# Recognition of an Apple domain-containing protein by a nanobody

The target was an Apple domain-containing protein from unclassified Leptolyngbyaceae.

Target sequence: MAILSFSLLATANPSFVIEFRTDRAGMDYNRFTVNSMEECLNACQRDSQCQAFTYVSPGYQPPDLNNQSPICWLKDGVPSAARRTGMISGVRQ

Starting nanobody, numbered sequentially along the chain: QVQLQESGGGLVQAGGSLRLSCAASGSISSFDGMGWYRQAPGKQREFVAISFEDLKFYAGSVKGRFTISRDNAKNTVYLQMNSLEPEDTAVYYCNVQKGLKNYWGQGTQVTVSA

Predicted starting complex, target first:
């Protein structure tokens, strides 16, 4: 009885706020290449440890600015925001 | 300072279509991003569709059915919603990012009946 009720409450379906031209450097626990920002968001959403992510477009990963594929950085906290071309961050609400 | 006003919500049968509009104060070409989020009763607000320059991003559950677009001359962003399902029932919120700040509309109700 209660199990289905708890599952259907869906309060565990967290929302992310997406931040364009924004880096949130630090607190990284994982990095990997992705094909889209949505893949980065989904990876963060599936991992309860993940509190924020930063998606780095091809050519924008410091210091080399040379990544041919987008990179997803998963974070176990919420670093300070900074304006940064080529980056999209998301913060779990 | 940005003010947002949504319109176009309503009641529609499953399989139907609606077009949401969000009129923004100021030029939408000066925004870092514009988009739509939604919140169903008892759920957290979720990402639906967002636009940044010529790039568009969609939640998996709406990809192929929803289309975000904009009209810079009218300072308006749109969400075309096709093949609507009861699970799309929610309050839809317009969102704009300018700099490091986010602005939200008051929301428009979309109700999809079986």
């Amino acid at each position: 009885m209660a199990i289905l009720s708890f599952s259907l409450l869906a309060t565990a379906n967290p929302s992310f706020v997406i931040e364009f031209r924004t880096d949130r450097a630090g607190m990284d626990y994982n990095r990997f290449t992705v094909n889209s920002m949505e893949e980065c968001l989904n990876a963060c959403q599936r991992d309860s440890q993940c509190q924020a992510f930063t998606y780095v477009s091809p050519g924008y990963q410091p210091p080399d600015l040379n990544n041919q594929s987008p990179i997803c950085w998963l974070k176990d906290g919420v670093p300070s925001a900074a304006r940064r071309t080529g980056m999209i961050s998301g913060v779990r609400q | 300072q940005v003010q947002l006003q949504e319109s176009g919500g309503g009641l529609v049968q499953a399989g139907g279509s609606l077009r949401l509009s969000c009129a923004a104060s100021g030029s939408i070409s000066s925004f870092d991003g514009m988009g739509w989020y939604r919140q169903a009763p008892g759920k957290q607000r979720e990402f639906v569709a967002i636009s940044f320059e010529d790039l568009k991003f969609y939640a998996g559950s709406v990809k192929g059915r929803f289309t975000i677009s904009r009209d810079n001359a009218k300072n308006t962003v749109y969400l075309q919603m096709n093949s609507l399902e009861p699970e799309d029932t929610a309050v839809y919120y317009c969102n704009v990012q300018k700099g490091l700040k986010n602005y939200w509309g008051q929301g428009t109700q979309v109700t999809v009946s079986a």

Every structure and outcome described here was computed, and none was confirmed by experiment.

## Step 1. Asparagine in place of Phe52

The binder's Phe52, in CDR2, lay against target Phe20 and Arg21. Swapping in asparagine gave a stronger predicted binder, which became the running best. Asn52 touched only Phe20. The binder's Asp32 gained a backbone hydrogen bond to Arg21, while its Gly99 lost one to target Arg83. Removing the ring may have let Arg21 settle against CDR1.

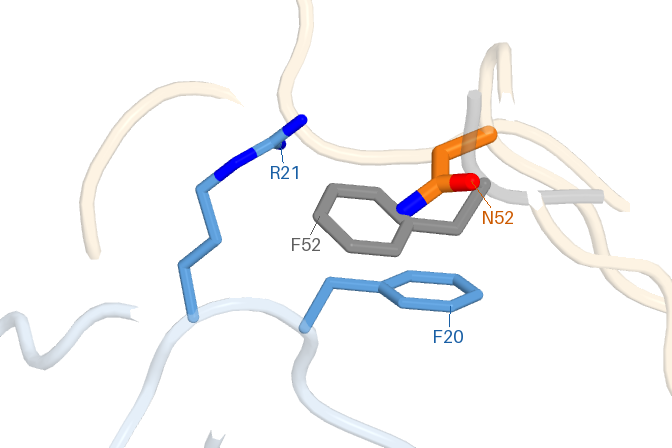
Asparagine in place of Phe52 near target Phe20 and Arg21, with the old side chain gray, the new one orange and target residues blue. Only one of the repeated predictions is pictured each time, with dashes for its possible hydrogen bonds; the discussion ignores those that don't recur across predictions.

## Step 2. Leucine in place of Phe57

The binder's Phe57, in CDR2, reached target Phe20, Met37, Glu38 and Ile88. With leucine, predicted binding held steady, and the running best stood. Leu57 kept only Met37, and binder Lys63 formed a salt bridge with Glu38. The ring's wider reach seemed dispensable.

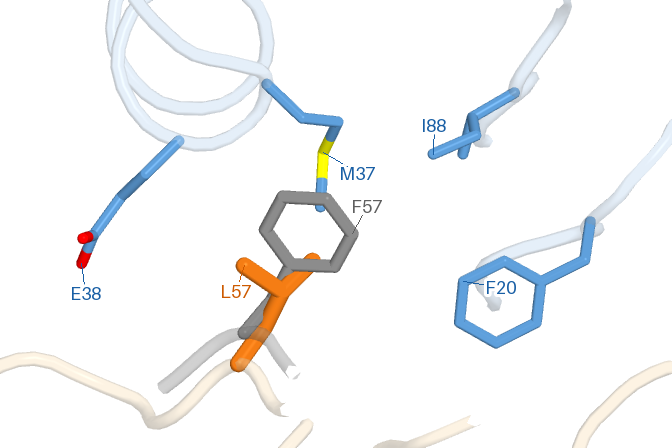
Leucine in place of Phe57, with target Phe20, Met37, Glu38 and Ile88.

## Step 3. Isoleucine in place of Leu55

The binder's Leu55, in CDR2, rested on target Phe20. Isoleucine seemed to leave predicted affinity where it was and was not retained. Ile55 made no lasting contact, and target Glu38 traded binder Phe57 for a salt bridge with binder Lys63. Position 55 probably contributed little.

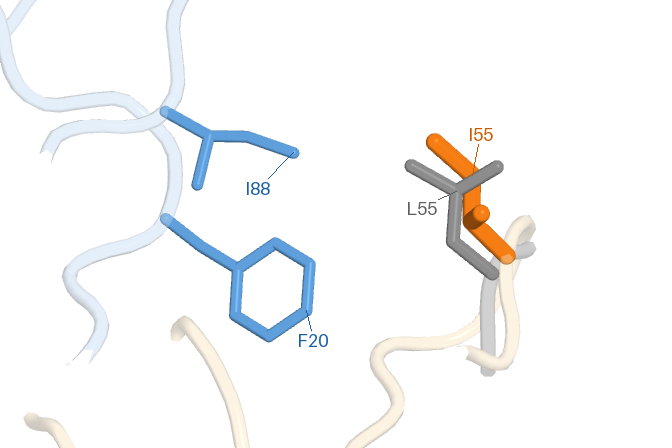
Isoleucine in place of Leu55, with target Phe20 and Ile88.

## Step 4. Tyrosine in place of Phe31

The binder's Phe31, in CDR1, had no consistent contact with the target. Swapping in tyrosine gave an equally good predicted binder, so phenylalanine stayed. Tyr31 only grazed target Arg21, its added hydroxyl apparently too peripheral to matter.

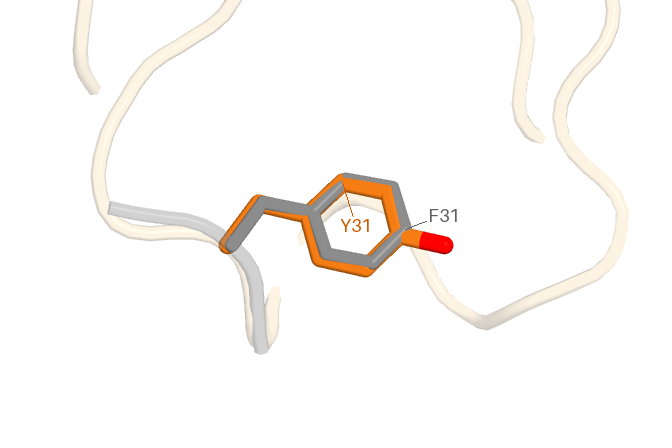
Tyrosine in place of Phe31, with no target residue close enough to be drawn.

## Step 5. Phenylalanine in place of Ile50

The binder's Ile50, in CDR2, sat against target Ile18 and Phe20. With phenylalanine, predicted binding weakened, and the substitution was dropped. The ring touched the same residues. The binder gained contacts from Phe47 to Ile18, Lys63 to Glu38 and the Gly99 backbone to Arg83, but lost Asp32's backbone bond to Arg21. The ring was perhaps too bulky to sit well on this hydrophobic patch.

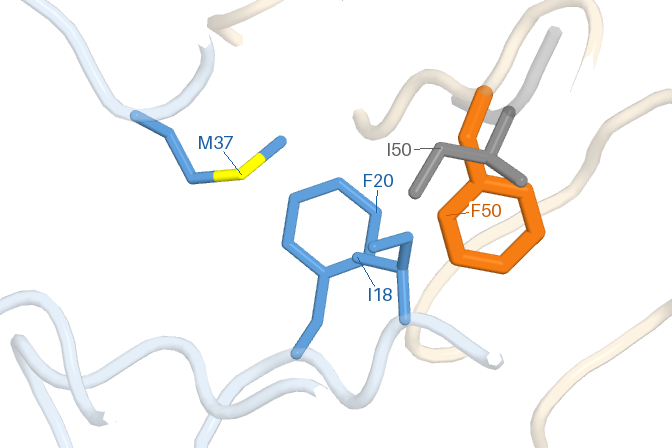
Phenylalanine in place of Ile50, with target Ile18, Phe20 and Met37.

## Step 6. Methionine in place of Phe57

The binder's Phe57 spanned target Phe20, Met37, Glu38 and Ile88. Methionine appeared to leave modelled affinity unchanged, and the running best remained. Met57 touched Met37 and Glu38, and binder Lys63 again paired with Glu38. A flexible nonpolar chain apparently served as well as a ring.

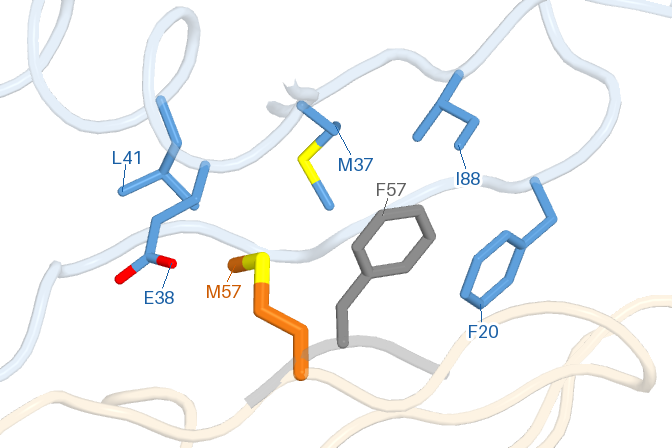
Methionine in place of Phe57, with target Phe20, Met37, Glu38, Leu41 and Ile88.

## Step 7. Lysine in place of Gly33

The binder's Gly33, in CDR1, just brushed target Phe20. Swapping in lysine gave a far weaker predicted binder, and glycine was kept. Lys33 lay against Phe20 and hydrogen-bonded to the backbone of target Ile18. However, the binder lost Asp32's backbone bond to Arg21, Phe57's contact with Ile88 and Trp104's with Val17. A long, charged chain probably crowded a close approach that glycine had allowed.

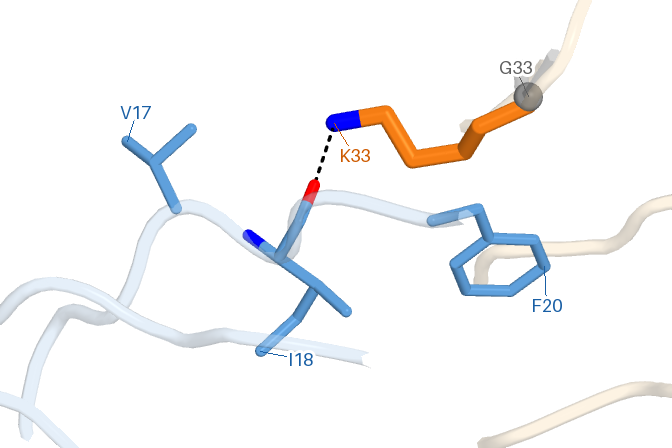
Lysine in place of Gly33, with target Val17, Ile18 and Phe20.

## Step 8. Aspartate in place of Gly99

The binder's Gly99, in CDR3, lightly touched target Arg83. With aspartate, predicted binding held steady, and the running best was unchanged. Asp99 formed a salt bridge with Arg83, but that arginine already paired with binder Asp32. Another acid may only have repaid the cost of shedding water.

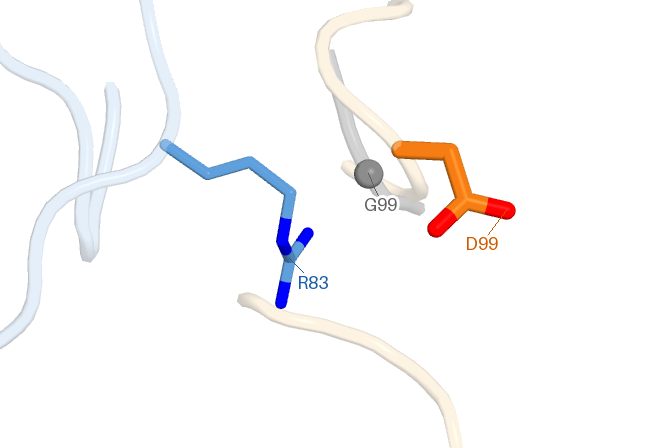
Aspartate in place of Gly99, with target Arg83.

## Step 9. Isoleucine in place of Phe57

The binder's Phe57 contacted target Phe20, Met37, Glu38 and Ile88. Isoleucine seemed to leave predicted affinity as it was and was not adopted. Ile57 touched Met37 alone, with no new salt bridge elsewhere to compensate. Nonpolar contact with Met37 was therefore probably enough.

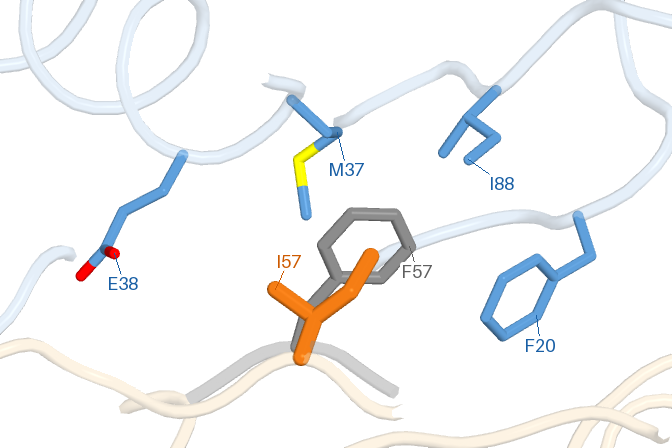
Isoleucine in place of Phe57, with target Phe20, Met37, Glu38 and Ile88.

## Step 10. Tyrosine in place of Asn52

The binder's Asn52 lay against target Phe20. Swapping in tyrosine gave a weaker predicted binder, so asparagine stayed. Tyr52 reached both Phe20 and Arg21, as the original phenylalanine had. The binder lost Asp32's backbone bond to Arg21 and Phe57's contact with Ile88. Both aromatic residues thus seemed to hinder the fit around Arg21.

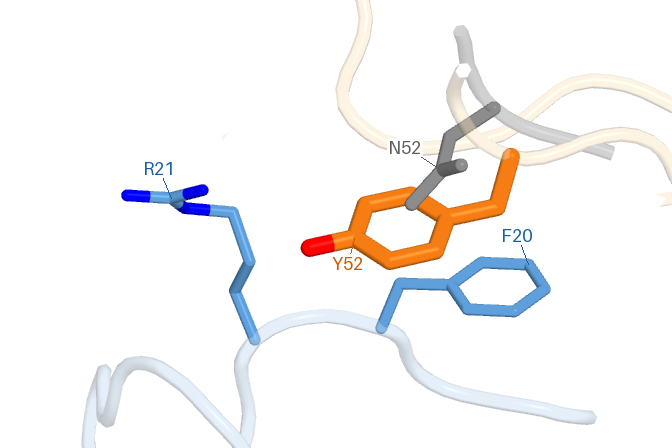
Tyrosine in place of Asn52, with target Phe20 and Arg21.

## Step 11. Phenylalanine in place of Ile50, leucine in place of Ala59, glutamate in place of Leu100

In the binder, Ile50 touched target Ile18 and Phe20, Ala59 in CDR2 skimmed Ala12 and Asn13, and Leu100 in CDR3 rested on Ala81, Ala82 and Arg83. With these substitutions, predicted binding weakened sharply, and the set was discarded. No reliable binding arrangement emerged, so contacts could not explain the loss. Phe50 had been unfavorable alone, and charging a hydrophobic contact at position 100 may have added to the cost.

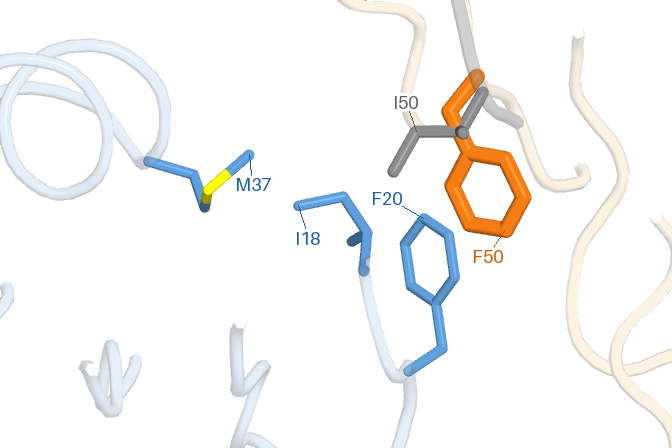
Phenylalanine in place of Ile50, with target Ile18, Phe20 and Met37.

## Step 12. Glutamine in place of Asp32, arginine in place of Asn52, lysine in place of Gly99

The binder's Asp32, in CDR1, formed salt bridges with target Arg21 and Arg83 and a backbone bond to Arg21. Its Asn52 touched Phe20, and its Gly99 grazed Arg83. The substitutions left predicted affinity far lower and were abandoned. The complex could not be modelled with confidence. Removing an acid while adding positive charges near the target's arginines plausibly caused repulsion, though no single substitution could be blamed.

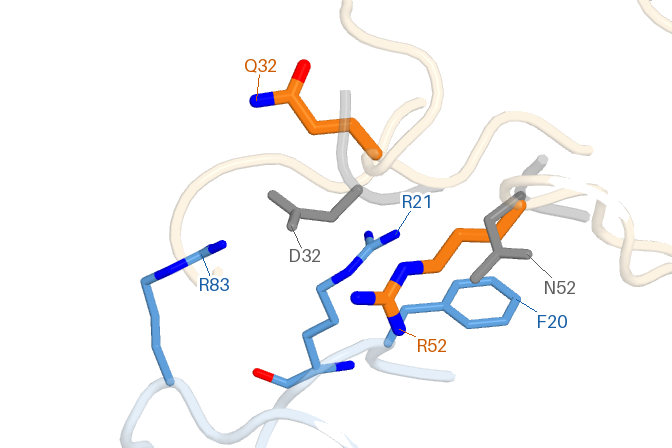
Glutamine in place of Asp32 and arginine in place of Asn52, laid onto the earlier design's pose, with target Phe20, Arg21 and Arg83.

## Step 13. Asparagine in place of Ile50

The binder's Ile50 covered target Ile18 and Phe20. Swapping in asparagine gave a weaker predicted binder, and isoleucine remained. Asn50 kept Phe20 but lost Ile18, which binder Phe47 now touched. The binder's Gly99 regained its backbone bond to Arg83, while Asp32 lost its own to Arg21. A polar amide was probably a poor match for this nonpolar surface.

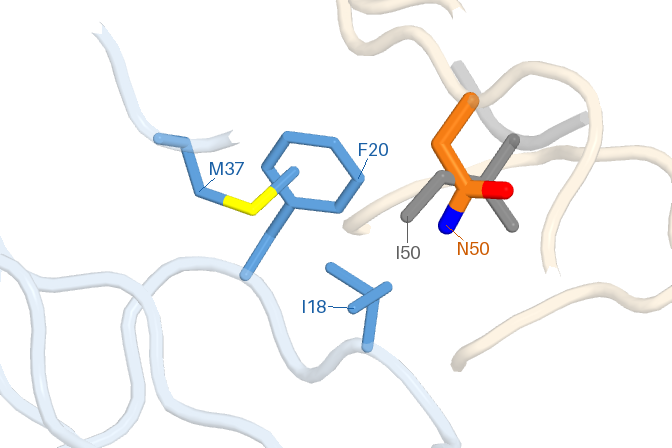
Asparagine in place of Ile50, with target Ile18, Phe20 and Met37.

## Step 14. Proline in place of Asn52, isoleucine in place of Phe57, glutamine in place of Gly99

The binder's Asn52 touched target Phe20, its Phe57 reached Phe20, Met37, Glu38 and Ile88, and its Gly99 brushed Arg83. With these substitutions, predicted binding weakened, and the running best stood. Pro52 kept Phe20, Ile57 only skimmed Met37 and Ile88, and Gln99 grazed Arg83. The binder shifted, gaining some contacts but losing those from Ile50 to Ile18 and Tyr37 to Val17, along with Asp32's backbone bond. Since Ile57 had been neutral alone, suspicion fell on the rigid proline, the glutamine or the combination.

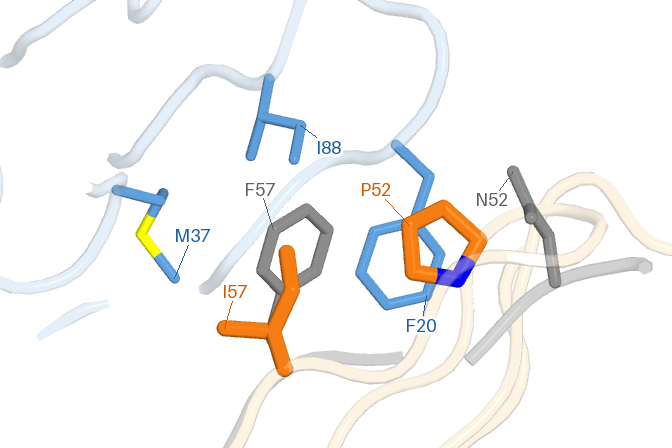
Isoleucine in place of Phe57 and proline in place of Asn52, with the old binder laid onto the new pose beside target Phe20, Met37 and Ile88.

## Step 15. Threonine in place of Ile50, aspartate in place of Leu55, proline in place of Ala59

In the binder, Ile50 met target Ile18 and Phe20, Leu55 met Phe20, and Ala59 lightly touched Ala12 and Asn13. The set seemed to leave predicted affinity where it was and was not kept. Thr50 held both Ile18 and Phe20, Asp55 made no lasting contact, and Pro59 brushed target Pro14. Threonine, branched like isoleucine, may have preserved the necessary shape. Binder Asp32's backbone bond disappeared, suggesting that it was not essential.

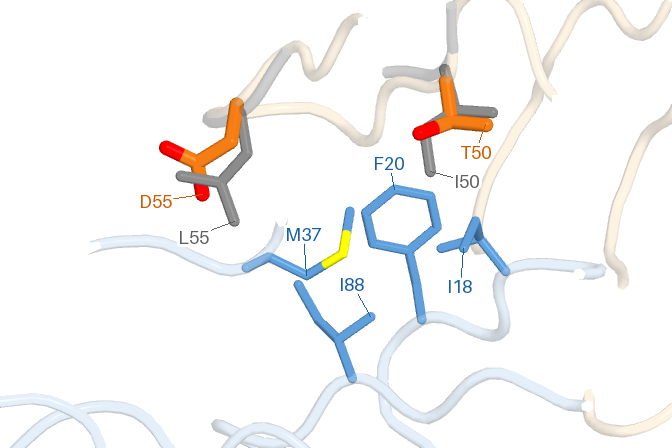
Threonine in place of Ile50 and aspartate in place of Leu55, with target Ile18, Phe20, Met37 and Ile88.

## Step 16. Glutamate in place of Asp32, valine in place of Ile50, leucine in place of Phe57

The binder's Asp32 paired with target Arg21 and Arg83, its Ile50 touched Ile18 and Phe20, and its Phe57 spanned Phe20, Met37, Glu38 and Ile88. Swapping in all three gave a stronger predicted binder, the new running best. Glu32 kept both salt bridges without the backbone bond, Val50 kept both partners, and Leu57 touched Met37. Binder Phe47 gained contact with Ile18. A longer acid and trimmer hydrophobic groups may have eased the fit, but their shares could not be separated.

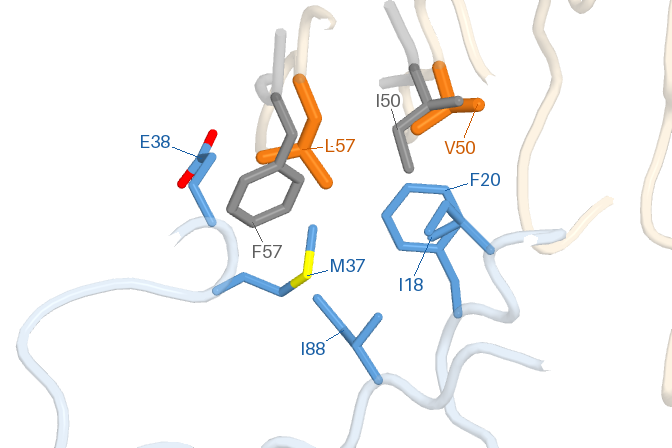
Leucine in place of Phe57 and valine in place of Ile50, with target Ile18, Phe20, Met37, Glu38 and Ile88.

## Step 17. Leucine in place of Asn102

The binder's Asn102, in CDR3, lay at the fringe of target Val17 and Glu19. With leucine, predicted binding improved, and this design became the running best. Leu102 only grazed target Val17 and Ile18, but elsewhere binder Arg45 hydrogen-bonded to Gln93, Phe47 reached Leu41 and Leu100 reached Thr22. A nonpolar neighbor may have suited this hydrophobic strand, although leucine's own light contacts did not explain the gain.

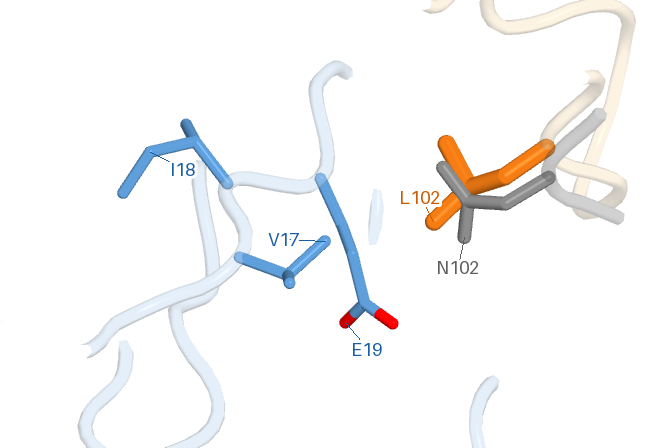
Leucine in place of Asn102, with target Val17, Ile18 and Glu19.

## Step 18. Asparagine in place of Leu57

The binder's Leu57 rested on target Met37. Asparagine appeared to leave predicted affinity lower, so leucine was retained. Asn57 still touched Met37, which pointed to chemistry as the cause. Phenylalanine, leucine, methionine and isoleucine had been interchangeable here, whereas an amide probably gave up water without finding a polar partner.

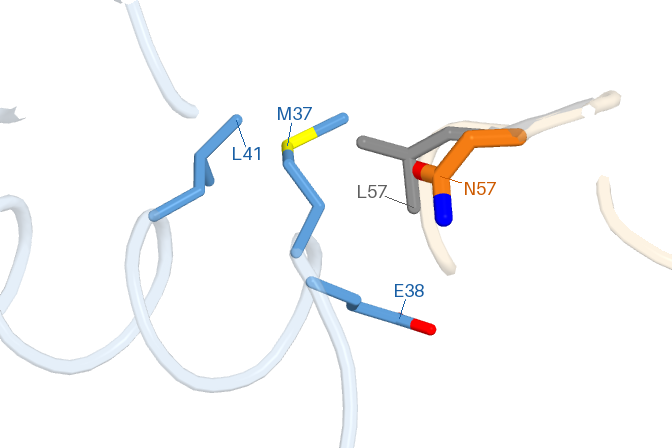
Asparagine in place of Leu57, with target Met37, Glu38 and Leu41.

## Step 19. Tryptophan in place of Val50, glutamine in place of Ser51, isoleucine in place of Ala59

In the binder's CDR2, Val50 touched target Ile18 and Phe20, Ser51 grazed Phe20, and Ala59 lay against Asn13. Swapping in the larger residues gave a far weaker predicted binder, and the running best stood. Trp50 kept only Phe20, Gln51 still grazed it, and Ile59 brushed target Glu38. The binder shifted and lost the contacts with target Gln93, Leu41 and Thr22 gained in step 17. Crowding by tryptophan would agree with step 5, but its effect was not isolated.

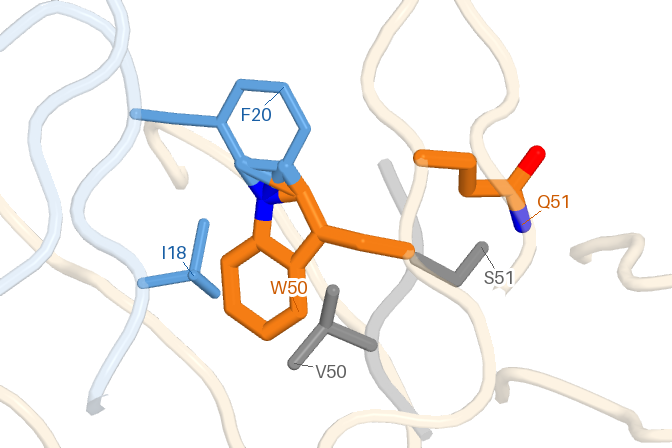
Tryptophan in place of Val50 and glutamine in place of Ser51, with target Ile18 and Phe20.

## The resulting design

The best design overall came from step 17 and carried Glu32, Val50, Asn52, Leu57 and Leu102. It was predicted to bind far better than the starting nanobody, with a confidently modelled interface.

Final sequence: QVQLQESGGGLVQAGGSLRLSCAASGSISSFEGMGWYRQAPGKQREFVAVSNEDLKLYAGSVKGRFTISRDNAKNTVYLQMNSLEPEDTAVYYCNVQKGLKLYWGQGTQVTVSA

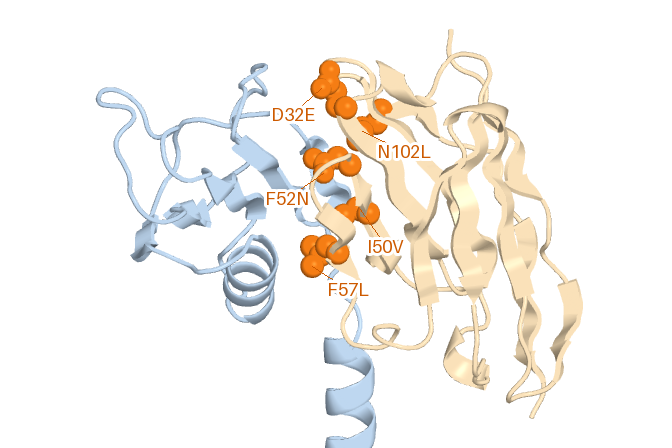
The whole final complex, with the target pale blue, the binder pale orange and side chains that differ from the start as orange spheres.

## What the predictions favor

The modelled interface centered on the target strand from Val17 to Phe20. Binder Tyr37 and Gln97 hydrogen-bonded to its backbone, while Phe47, Val50 and Trp104 covered its nonpolar side chains. Binder Leu100 lay across Thr22 and Ala81 to Arg83, and framework residues added polar contacts with target Asn13, Pro14, Glu38 and Gln93.

In the binder, the predictions favored an acid at position 32 facing target Arg21 and Arg83, glycine at 33, a compact branched residue at 50 and asparagine over an aromatic ring at 52. Position 57 called for a nonpolar side chain against target Met37, and leucine outdid asparagine at 102. Positions 31, 55 and 99 tolerated some change without benefit.

The predictions disfavored bulk near target Ile18 and Phe20, asparagine at binder positions 50 and 57 and, less certainly, positive charge near the target's arginines. A new contact alone was no guarantee of better predicted binding.